# Shaping a nanobody against a Campylobacterota nucleotidyl transferase domain

The target is a polymerase nucleotidyl transferase domain-containing protein from Campylobacterota.

Target sequence: MKDLFLLNTLKTLKPLLQKDGFIIDGVFGSYARDENTLQSDVDILYHLDDIFYSKYVGFTGFKKLDEIKKTISDSLGKKIDLAPKNNLSKTAQKYILSEVVYV

Starting nanobody, numbered sequentially rather than by an antibody scheme: QVQLQESGGGLVQPGGSLRLSCAASGRTPNRPMMSWFRQAPGKEREFVAVAYVEDGSTFYADSVQGRFTVSRDDAKNTVYLQMNSLKPEDTAVYYCAILLERRGETPRMYWGQGTQVTVSA

A model of the two together, with the target as the first chain:
Amino acid sequence: MKDLFLLNTLKTLKPLLQKDGFIIDGVFGSYARDENTLQSDVDILYHLDDIFYSKYVGFTGFKKLDEIKKTISDSLGKKIDLAPKNNLSKTAQKYILSEVVYV
Amino acid sequence: QVQLQESGGGLVQPGGSLRLSCAASGRTPNRPMMSWFRQAPGKEREFVAVAYVEDGSTFYADSVQGRFTVSRDDAKNTVYLQMNSLKPEDTAVYYCAILLERRGETPRMYWGQGTQVTVSA
């Protein structure tokens, strides 16, 4: 992956969002493969830890995830897609883990 | 409430220079990232420059590398964009953005209103 702005911005966000139990794992998809265009969404792999689950229950959790998505999208100036690591099929995890660029 | 005020835009000839300023007012306790974006007519908003507070590093879009410089004056709560060797393709509305962290809240990006830069022969 060649987009240093993307990498360094996610590295800046990672410790800030970790305080809420939202863990940025890495980037996959077209940006990870250097096949992105100006219209490409940024595919971000994440997982949630016990801090998140203890703080945010039910719809409160969905609202928090929407806020986090907006923060990441605004910081990058790009549309993003969040993929939860623990909710993917084994096949989807294999594809994603084969190309993910960890941050 | 945080408010961002951009200034310094205008009309300039190719090869000229402009210095954009963005002053933040209100409570801004932690600002780990300060950025400039631009949007030309009929185009999507694009990244121009960023300053990261923790390591002091800066990054620039390839189209402006070597011509633009982002800097900060923390005493004035202000970020600058020095634009040299301007070209007609730099014509756009330029937006200041800061990432603001407050205790107990999700970090948020705050945007200014924008300042017009026009580079015309």

All structures and binding effects here are computed predictions and should not be taken as experimental measurements.

## 1. p.Tyr52Leu and p.Pro107Gly

The predicted verdict on p.Tyr52Leu with p.Pro107Gly is sharply reduced binding. In the binder's CDR2, Tyr52 hydrogen-bonds to the target's Thr9 and the backbone of Phe5 and Thr9; leucine, lacking a hydroxyl, merely rests against target Asn8. In CDR3, Pro107 covers target Leu16 and Leu17 and makes a backbone hydrogen bond to Thr71, which glycine only grazes. Either loss could be responsible.

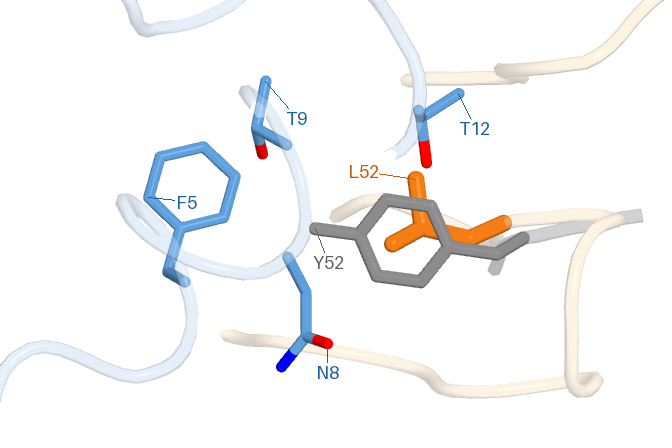
Position 52 with p.Tyr52Leu near target Phe5, Asn8, Thr9 and Thr12, with the old side chain gray, the new one orange and target residues blue. In every panel, a dashed line is a polar contact in that particular model; a bond that most other predictions lack is treated as absent in the text.

## 2. p.Pro32Tyr

Through p.Pro32Tyr, the binder's predicted affinity rises. Both side chains at this CDR1 position lie against target Leu16, and the larger ring may cover it better. That is an inference, since no new partner appears and binder Thr106 even loses contact with target Glu67 and Ile68. This variant becomes the parent sequence.

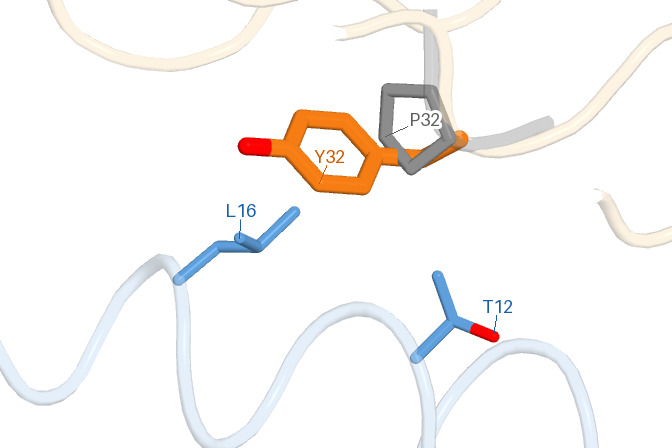
The p.Pro32Tyr mutation beside target Thr12 and Leu16.

## 3. p.Glu101Ala

Next is p.Glu101Ala, predicted to be a large regression from the parent sequence. The binder's Glu101, in CDR3, forms a salt bridge with target Lys19. Alanine makes no lasting contact, and the nanobody settles in a different position, suggesting that the charge pair helps locate this particular parent.

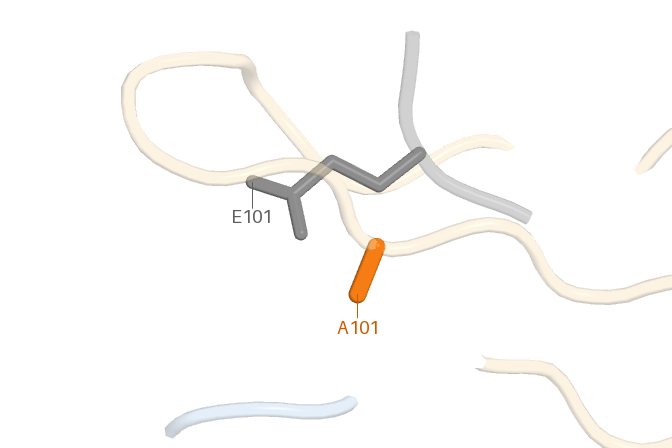
The p.Glu101Ala mutation, with the old binder overlaid on the new pose and no target residue near enough to draw.

## 4. p.Leu99Ile and p.Thr106Ser

For p.Leu99Ile with p.Thr106Ser, the computed verdict is much weaker binding. In the binder's CDR3, Leu99 nestles against target Leu13, whereas isoleucine, branching nearer the backbone, only brushes it. Ser106 keeps threonine's hydrogen bond to target Lys64 and adds one to Asp20, but binder Pro107 loses its bond to target Thr71. The extra polar contact apparently cannot offset a looser fit.

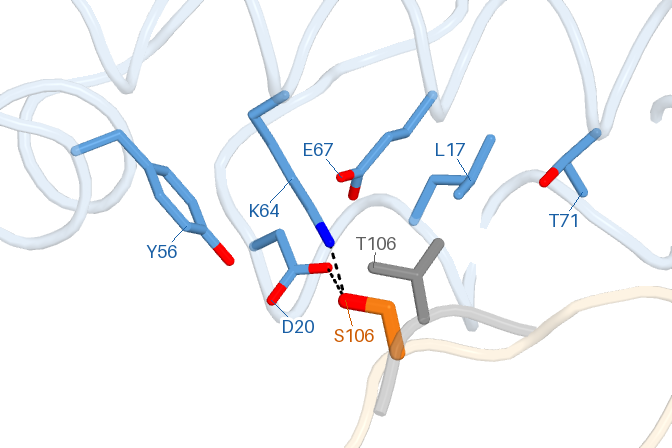
The p.Thr106Ser mutation near target Asp20, Lys64 and Glu67.

## 5. p.Tyr52Arg and p.Thr106Trp

With p.Tyr52Arg and p.Thr106Trp, modelled affinity falls steeply. Arginine gives up tyrosine's hydrogen bonds to target Phe5 and Thr9 for one to Thr12, and lies against the like-charged Lys11. Tryptophan spreads over target Leu17, Asp20 and Lys64, while the binder's framework Phe37 leaves target Leu76 and Gly77. Either bulky newcomer could be disturbing the fit.

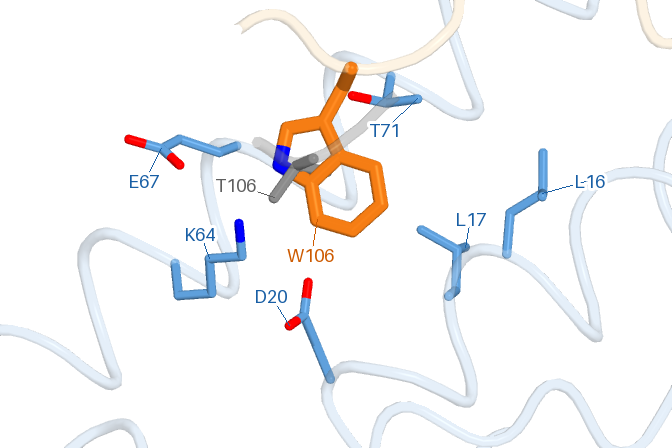
The p.Thr106Trp mutation near target Leu17, Asp20 and Lys64.

## 6. p.Tyr32Arg, p.Tyr52Lys, p.Leu99Tyr and p.Pro107Phe

Together, p.Tyr32Arg, p.Tyr52Lys, p.Leu99Tyr and p.Pro107Phe mark a severe predicted setback. No reliable complex emerges, so the new contacts are unknown. Positive charges replace the rings that met target Leu16 and Thr9, and large aromatics replace the compact residues facing target Leu13 and Thr71. The blame cannot be divided.

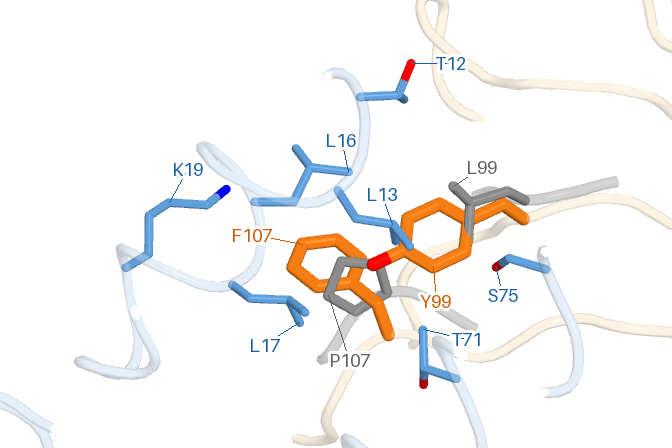
The p.Leu99Tyr and p.Pro107Phe mutations, overlaid on the parent's pose near target Leu13, Leu16 and Thr71.

## 7. p.Tyr32Phe and p.Glu101Asp

The verdict on p.Tyr32Phe with p.Glu101Asp is essentially unchanged predicted binding. Phenylalanine still meets target Leu16, and aspartate still pairs with target Lys19. The hydroxyl at 32 and the acid's exact length at 101 therefore seem unimportant. The parent sequence is retained.

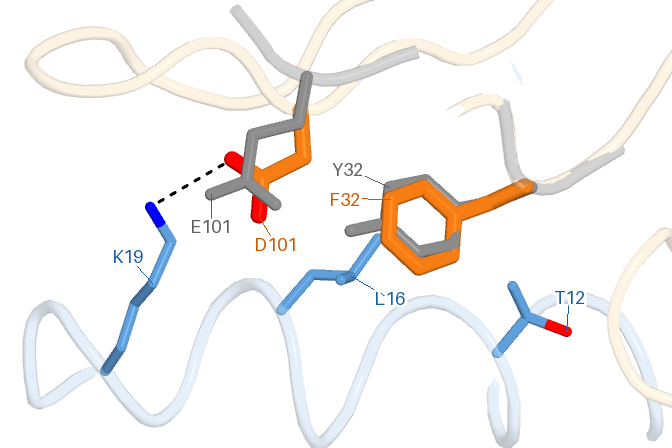
The p.Tyr32Phe and p.Glu101Asp mutations beside target Thr12, Leu16 and Lys19.

## 8. p.Thr106Ile

When the binder takes p.Thr106Ile, its predicted affinity holds steady. The hydrogen bond to target Lys64 gives way to close contact with target Glu67 and Ile68, apparently an even exchange of polar bonding for nonpolar surface. The parent keeps threonine.

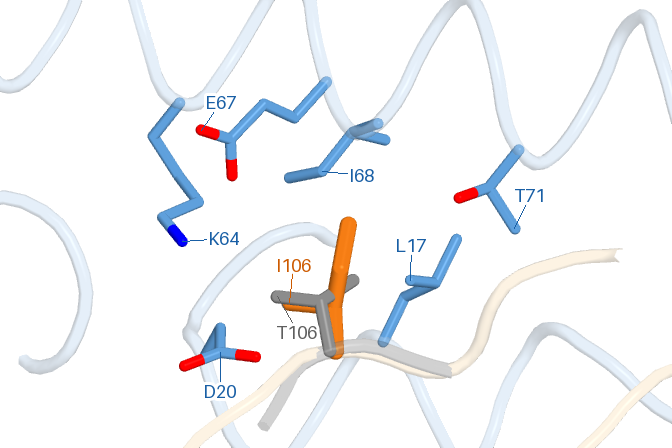
The p.Thr106Ile mutation near target Lys64, Glu67 and Ile68.

## 9. p.Leu100Ile, p.Glu101Ala, p.Thr106Ile and p.Arg108Tyr

The CDR3 combination of p.Leu100Ile, p.Glu101Ala, p.Thr106Ile and p.Arg108Tyr is a predicted improvement on the parent sequence. Ile106 now reaches target Leu17, Asp20, Lys64, Glu67 and Ile68. Tyr108 hydrogen-bonds to target Glu67, where arginine only skimmed Thr71. Position 100 makes no stable contact before or after, and Ala101 again forfeits the salt bridge.

Alone, p.Glu101Ala was costly and p.Thr106Ile neutral, so their effects seem to depend on context. Perhaps the loop's broader grip makes the salt bridge dispensable. All four mutations are carried forward.

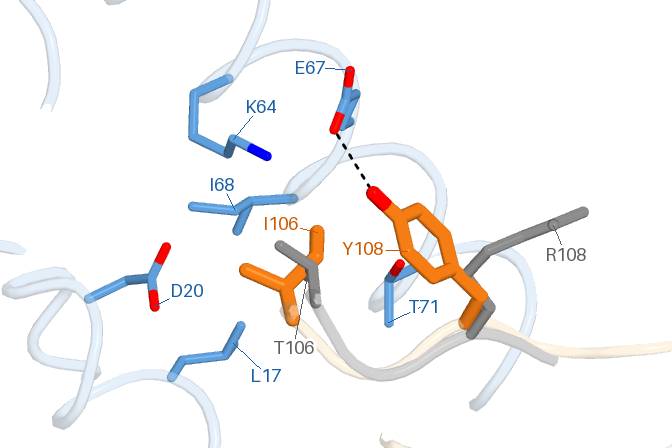
The p.Thr106Ile and p.Arg108Tyr mutations near target Leu17, Asp20, Lys64, Glu67 and Ile68.

## 10. p.Leu99Val and p.Tyr108Phe

The modelled verdict on p.Leu99Val with p.Tyr108Phe is greatly reduced binding. The shorter valine scarcely reaches target Leu13, and phenylalanine lacks the hydroxyl that bonded to target Glu67. The loosening at 99 echoes variant 4, though either mutation may contribute.

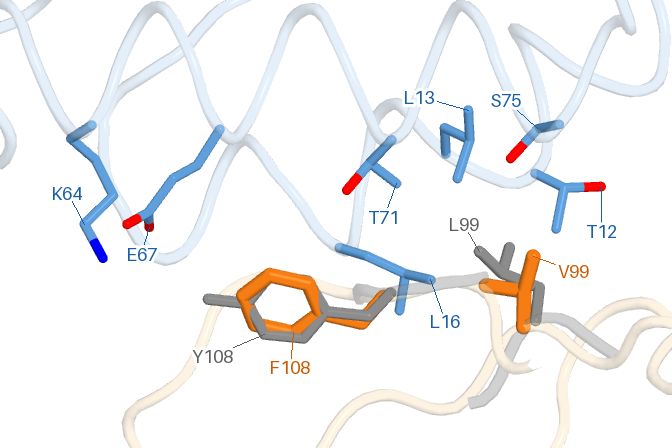
The p.Leu99Val and p.Tyr108Phe mutations near target Leu13, Glu67 and Thr71.

## 11. p.Phe59Thr

With p.Phe59Thr, computed affinity stays about level. At this CDR2 position, phenylalanine touches target Leu4 and Asn8, while threonine touches Leu4 and Phe5. An aromatic ring seems unnecessary here. The parent sequence stands.

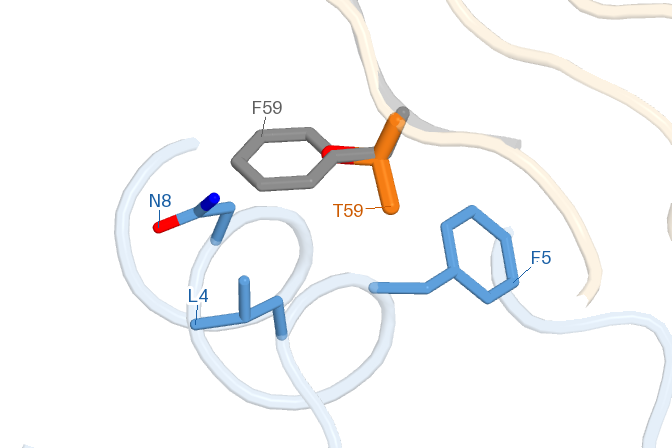
The p.Phe59Thr mutation beside target Leu4, Phe5 and Asn8.

## 12. p.Met33Arg and p.Leu99Arg

Introducing p.Met33Arg and p.Leu99Arg gives a major predicted regression. In the parent, CDR1's Met33 lies against target Thr9 and Thr12, and Leu99 against target Leu13. The variant cannot be placed with confidence, plausibly because burying charges on this uncharged surface is costly.

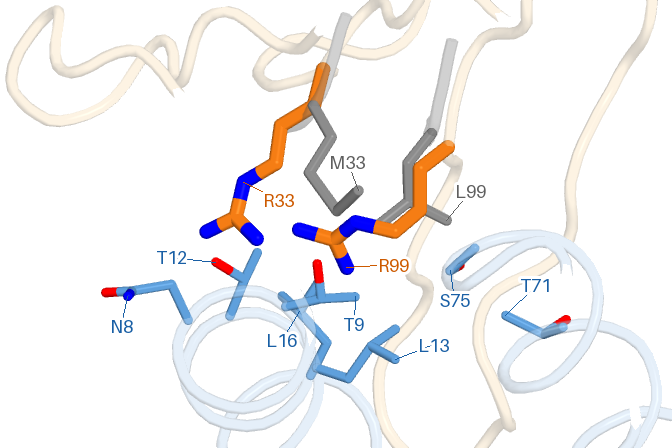
The p.Met33Arg and p.Leu99Arg mutations, overlaid on the parent's pose near target Thr9, Thr12 and Leu13.

## 13. p.Phe59Leu and p.Met109Ser

For p.Phe59Leu with p.Met109Ser, the predicted verdict is little change in binding. Leucine preserves the contacts with target Leu4 and Asn8. In CDR3, serine stays against target Asp74 and hydrogen-bonds to Ser75, which methionine simply touched. Binder Tyr108 loses its bond to target Glu67, so that bond appears expendable. Neither mutation is kept.

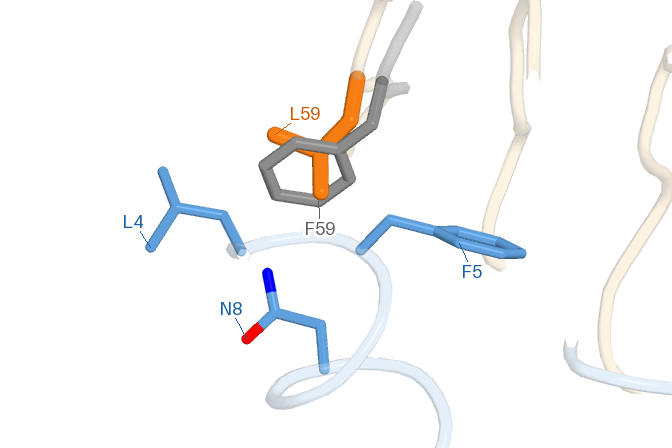
The p.Phe59Leu mutation beside target Leu4, Phe5 and Asn8.

## 14. p.Phe59Gln and p.Leu99Lys

Under p.Phe59Gln and p.Leu99Lys, expected affinity drops sharply, and no trustworthy binding arrangement is found. Both mutations put polar groups where hydrophobic ones met the target's Leu4 and Leu13. Since position 59 tolerates threonine, the charge at 99 is the likelier cause, though it is not tested alone.

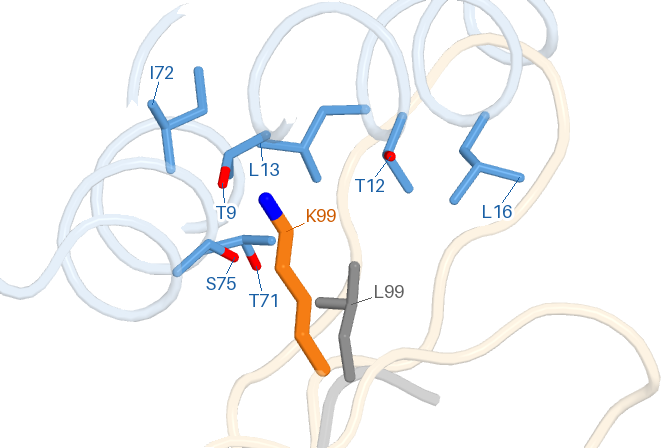
The p.Leu99Lys mutation, overlaid on the parent's pose near target Leu13, Leu16 and Ile72.

## 15. p.Val50Gly, p.Ile106Val, p.Pro107Asn and p.Met109Gly

The set p.Val50Gly, p.Ile106Val, p.Pro107Asn and p.Met109Gly is predicted to fall far behind the parent sequence. The mutations strip nonpolar surface from CDR2's contact with target Phe5 and from CDR3's contacts around target Leu17, Ile68 and Ser75. The modelled complex is too uncertain to show which loss matters most.

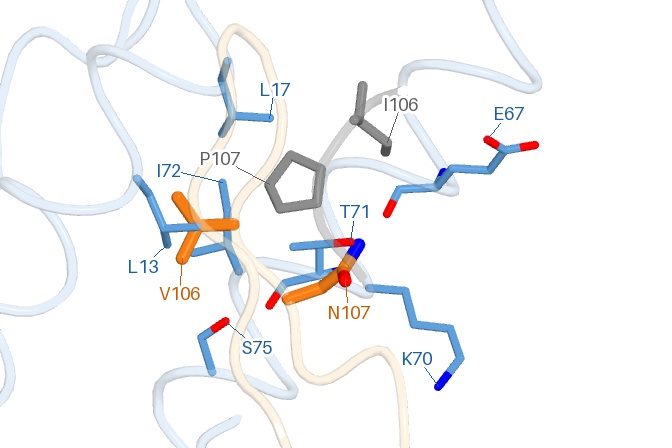
The p.Ile106Val and p.Pro107Asn mutations, overlaid on the parent's pose near target Leu13, Leu17, Glu67 and Thr71.

## 16. p.Tyr32Trp, p.Phe59Leu, p.Leu99Phe and p.Ile106Phe

The computed verdict on p.Tyr32Trp, p.Phe59Leu, p.Leu99Phe and p.Ile106Phe is much poorer binding, without a dependable structure. Leucine at 59 was tolerated in variant 13, so suspicion falls on the three larger side chains facing target Leu16, Leu13 and Ile68. Hydrophobic character probably helps only when the shape fits.

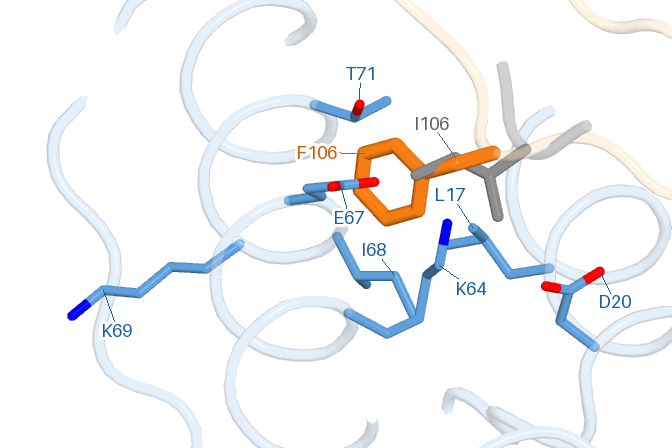
The p.Ile106Phe mutation, overlaid on the parent's pose near target Leu17, Glu67 and Ile68.

## 17. p.Pro29Ser and p.Phe59Ile

Through p.Pro29Ser and p.Phe59Ile, predicted affinity rises. Isoleucine keeps the contacts with target Leu4 and Asn8 and adds Phe5, while binder Ala101 comes against target Leu16. Neither residue at CDR1 position 29 makes a lasting contact. A better fit at 59 is a plausible explanation, but an indirect effect of serine cannot be excluded. Both mutations enter the parent sequence.

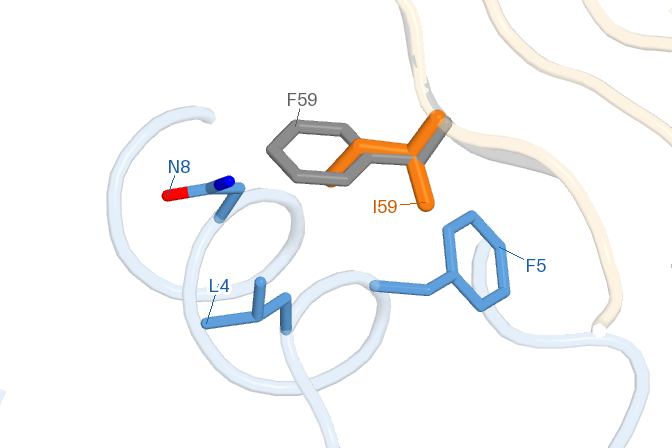
The p.Phe59Ile mutation beside target Leu4, Phe5 and Asn8.

## 18. p.Tyr52Phe, p.Leu99Val, p.Ala101Ser and p.Tyr108Gln

Combining p.Tyr52Phe, p.Leu99Val, p.Ala101Ser and p.Tyr108Gln produces a large predicted step backward. Phe52 still lies against target Asn8 and Thr9 but loses tyrosine's hydrogen bonds, and Val99 again falls short of target Leu13. Ser101 keeps the contact with target Leu16, and Gln108 gives up only a glancing touch on target Thr71. The first two mutations look the most damaging.

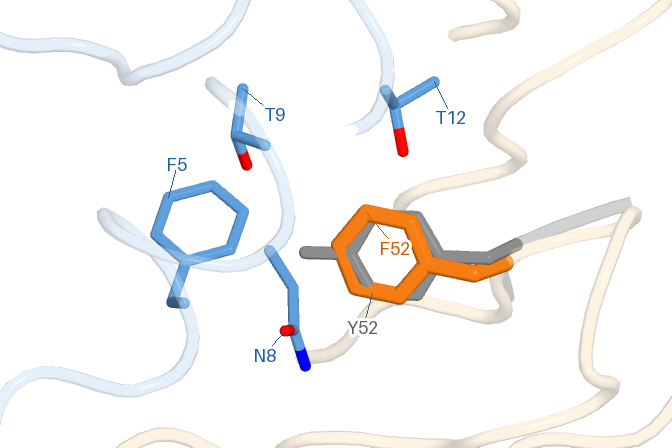
The p.Tyr52Phe mutation near target Phe5, Asn8, Thr9 and Thr12.

## 19. p.Pro107Ser

The predicted verdict on p.Pro107Ser is heavily reduced binding. Proline sits against target Leu13, Leu16, Leu17 and Thr71, with a backbone hydrogen bond to Thr71. Serine only brushes target Thr71 and Ser75, and the nanobody changes position. This single mutation shows that the proline matters, probably both by filling a hydrophobic niche and by stiffening CDR3.

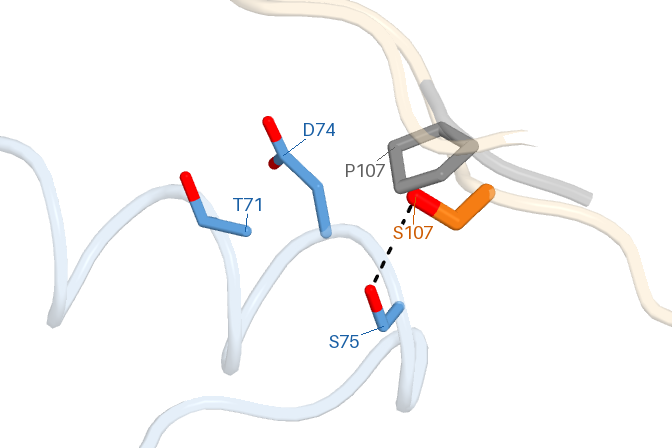
The p.Pro107Ser mutation near target Thr71, Asp74 and Ser75, with the old binder overlaid on the new pose.

## What this target wants from a binder

The best design is variant 17, which has a confidently modelled interface and far better predicted binding than the starting nanobody. It carries p.Pro29Ser, p.Pro32Tyr, p.Phe59Ile, p.Leu100Ile, p.Glu101Ala, p.Thr106Ile and p.Arg108Tyr.

Final sequence: QVQLQESGGGLVQPGGSLRLSCAASGRTSNRYMMSWFRQAPGKEREFVAVAYVEDGSTIYADSVQGRFTVSRDDAKNTVYLQMNSLKPEDTAVYYCAILIARRGEIPYMYWGQGTQVTVSA

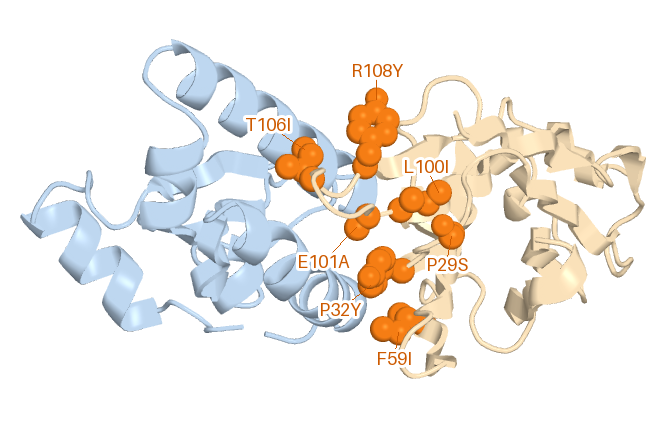
The final complex, with the target pale blue, the binder pale orange and side chains that differ from the start as orange spheres.

The predictions favor closely fitted, mostly nonpolar side chains against the target's helical surface. At the center, binder Pro107 covers target Leu13, Leu16 and Leu17 and bonds through its backbone to Thr71. Binder Leu99 meets target Leu13, and binder Tyr52 supplies hydrogen bonds at target Phe5 and Thr9. Every variant altering one of these three fares far worse, although only Pro107 is changed alone.

Around this core, the models favor tyrosine or phenylalanine at 32 against target Leu16, and a medium-sized hydrophobic residue such as isoleucine at both 59, by target Leu4 and Phe5, and 106, by target Glu67 and Ile68. Binder Met33, Phe37, Phe47, Val50, Met109 and Trp111 complete the interface, with serine apparently acceptable at 109. An acid at 101, paired with target Lys19, matters in the early design but is dispensable once CDR3 is remodelled.

The predictions argue against positive charges at 33, 52 or 99, removing the hydroxyl at 52, reshaping Leu99, large aromatics at 106, and replacing Pro107.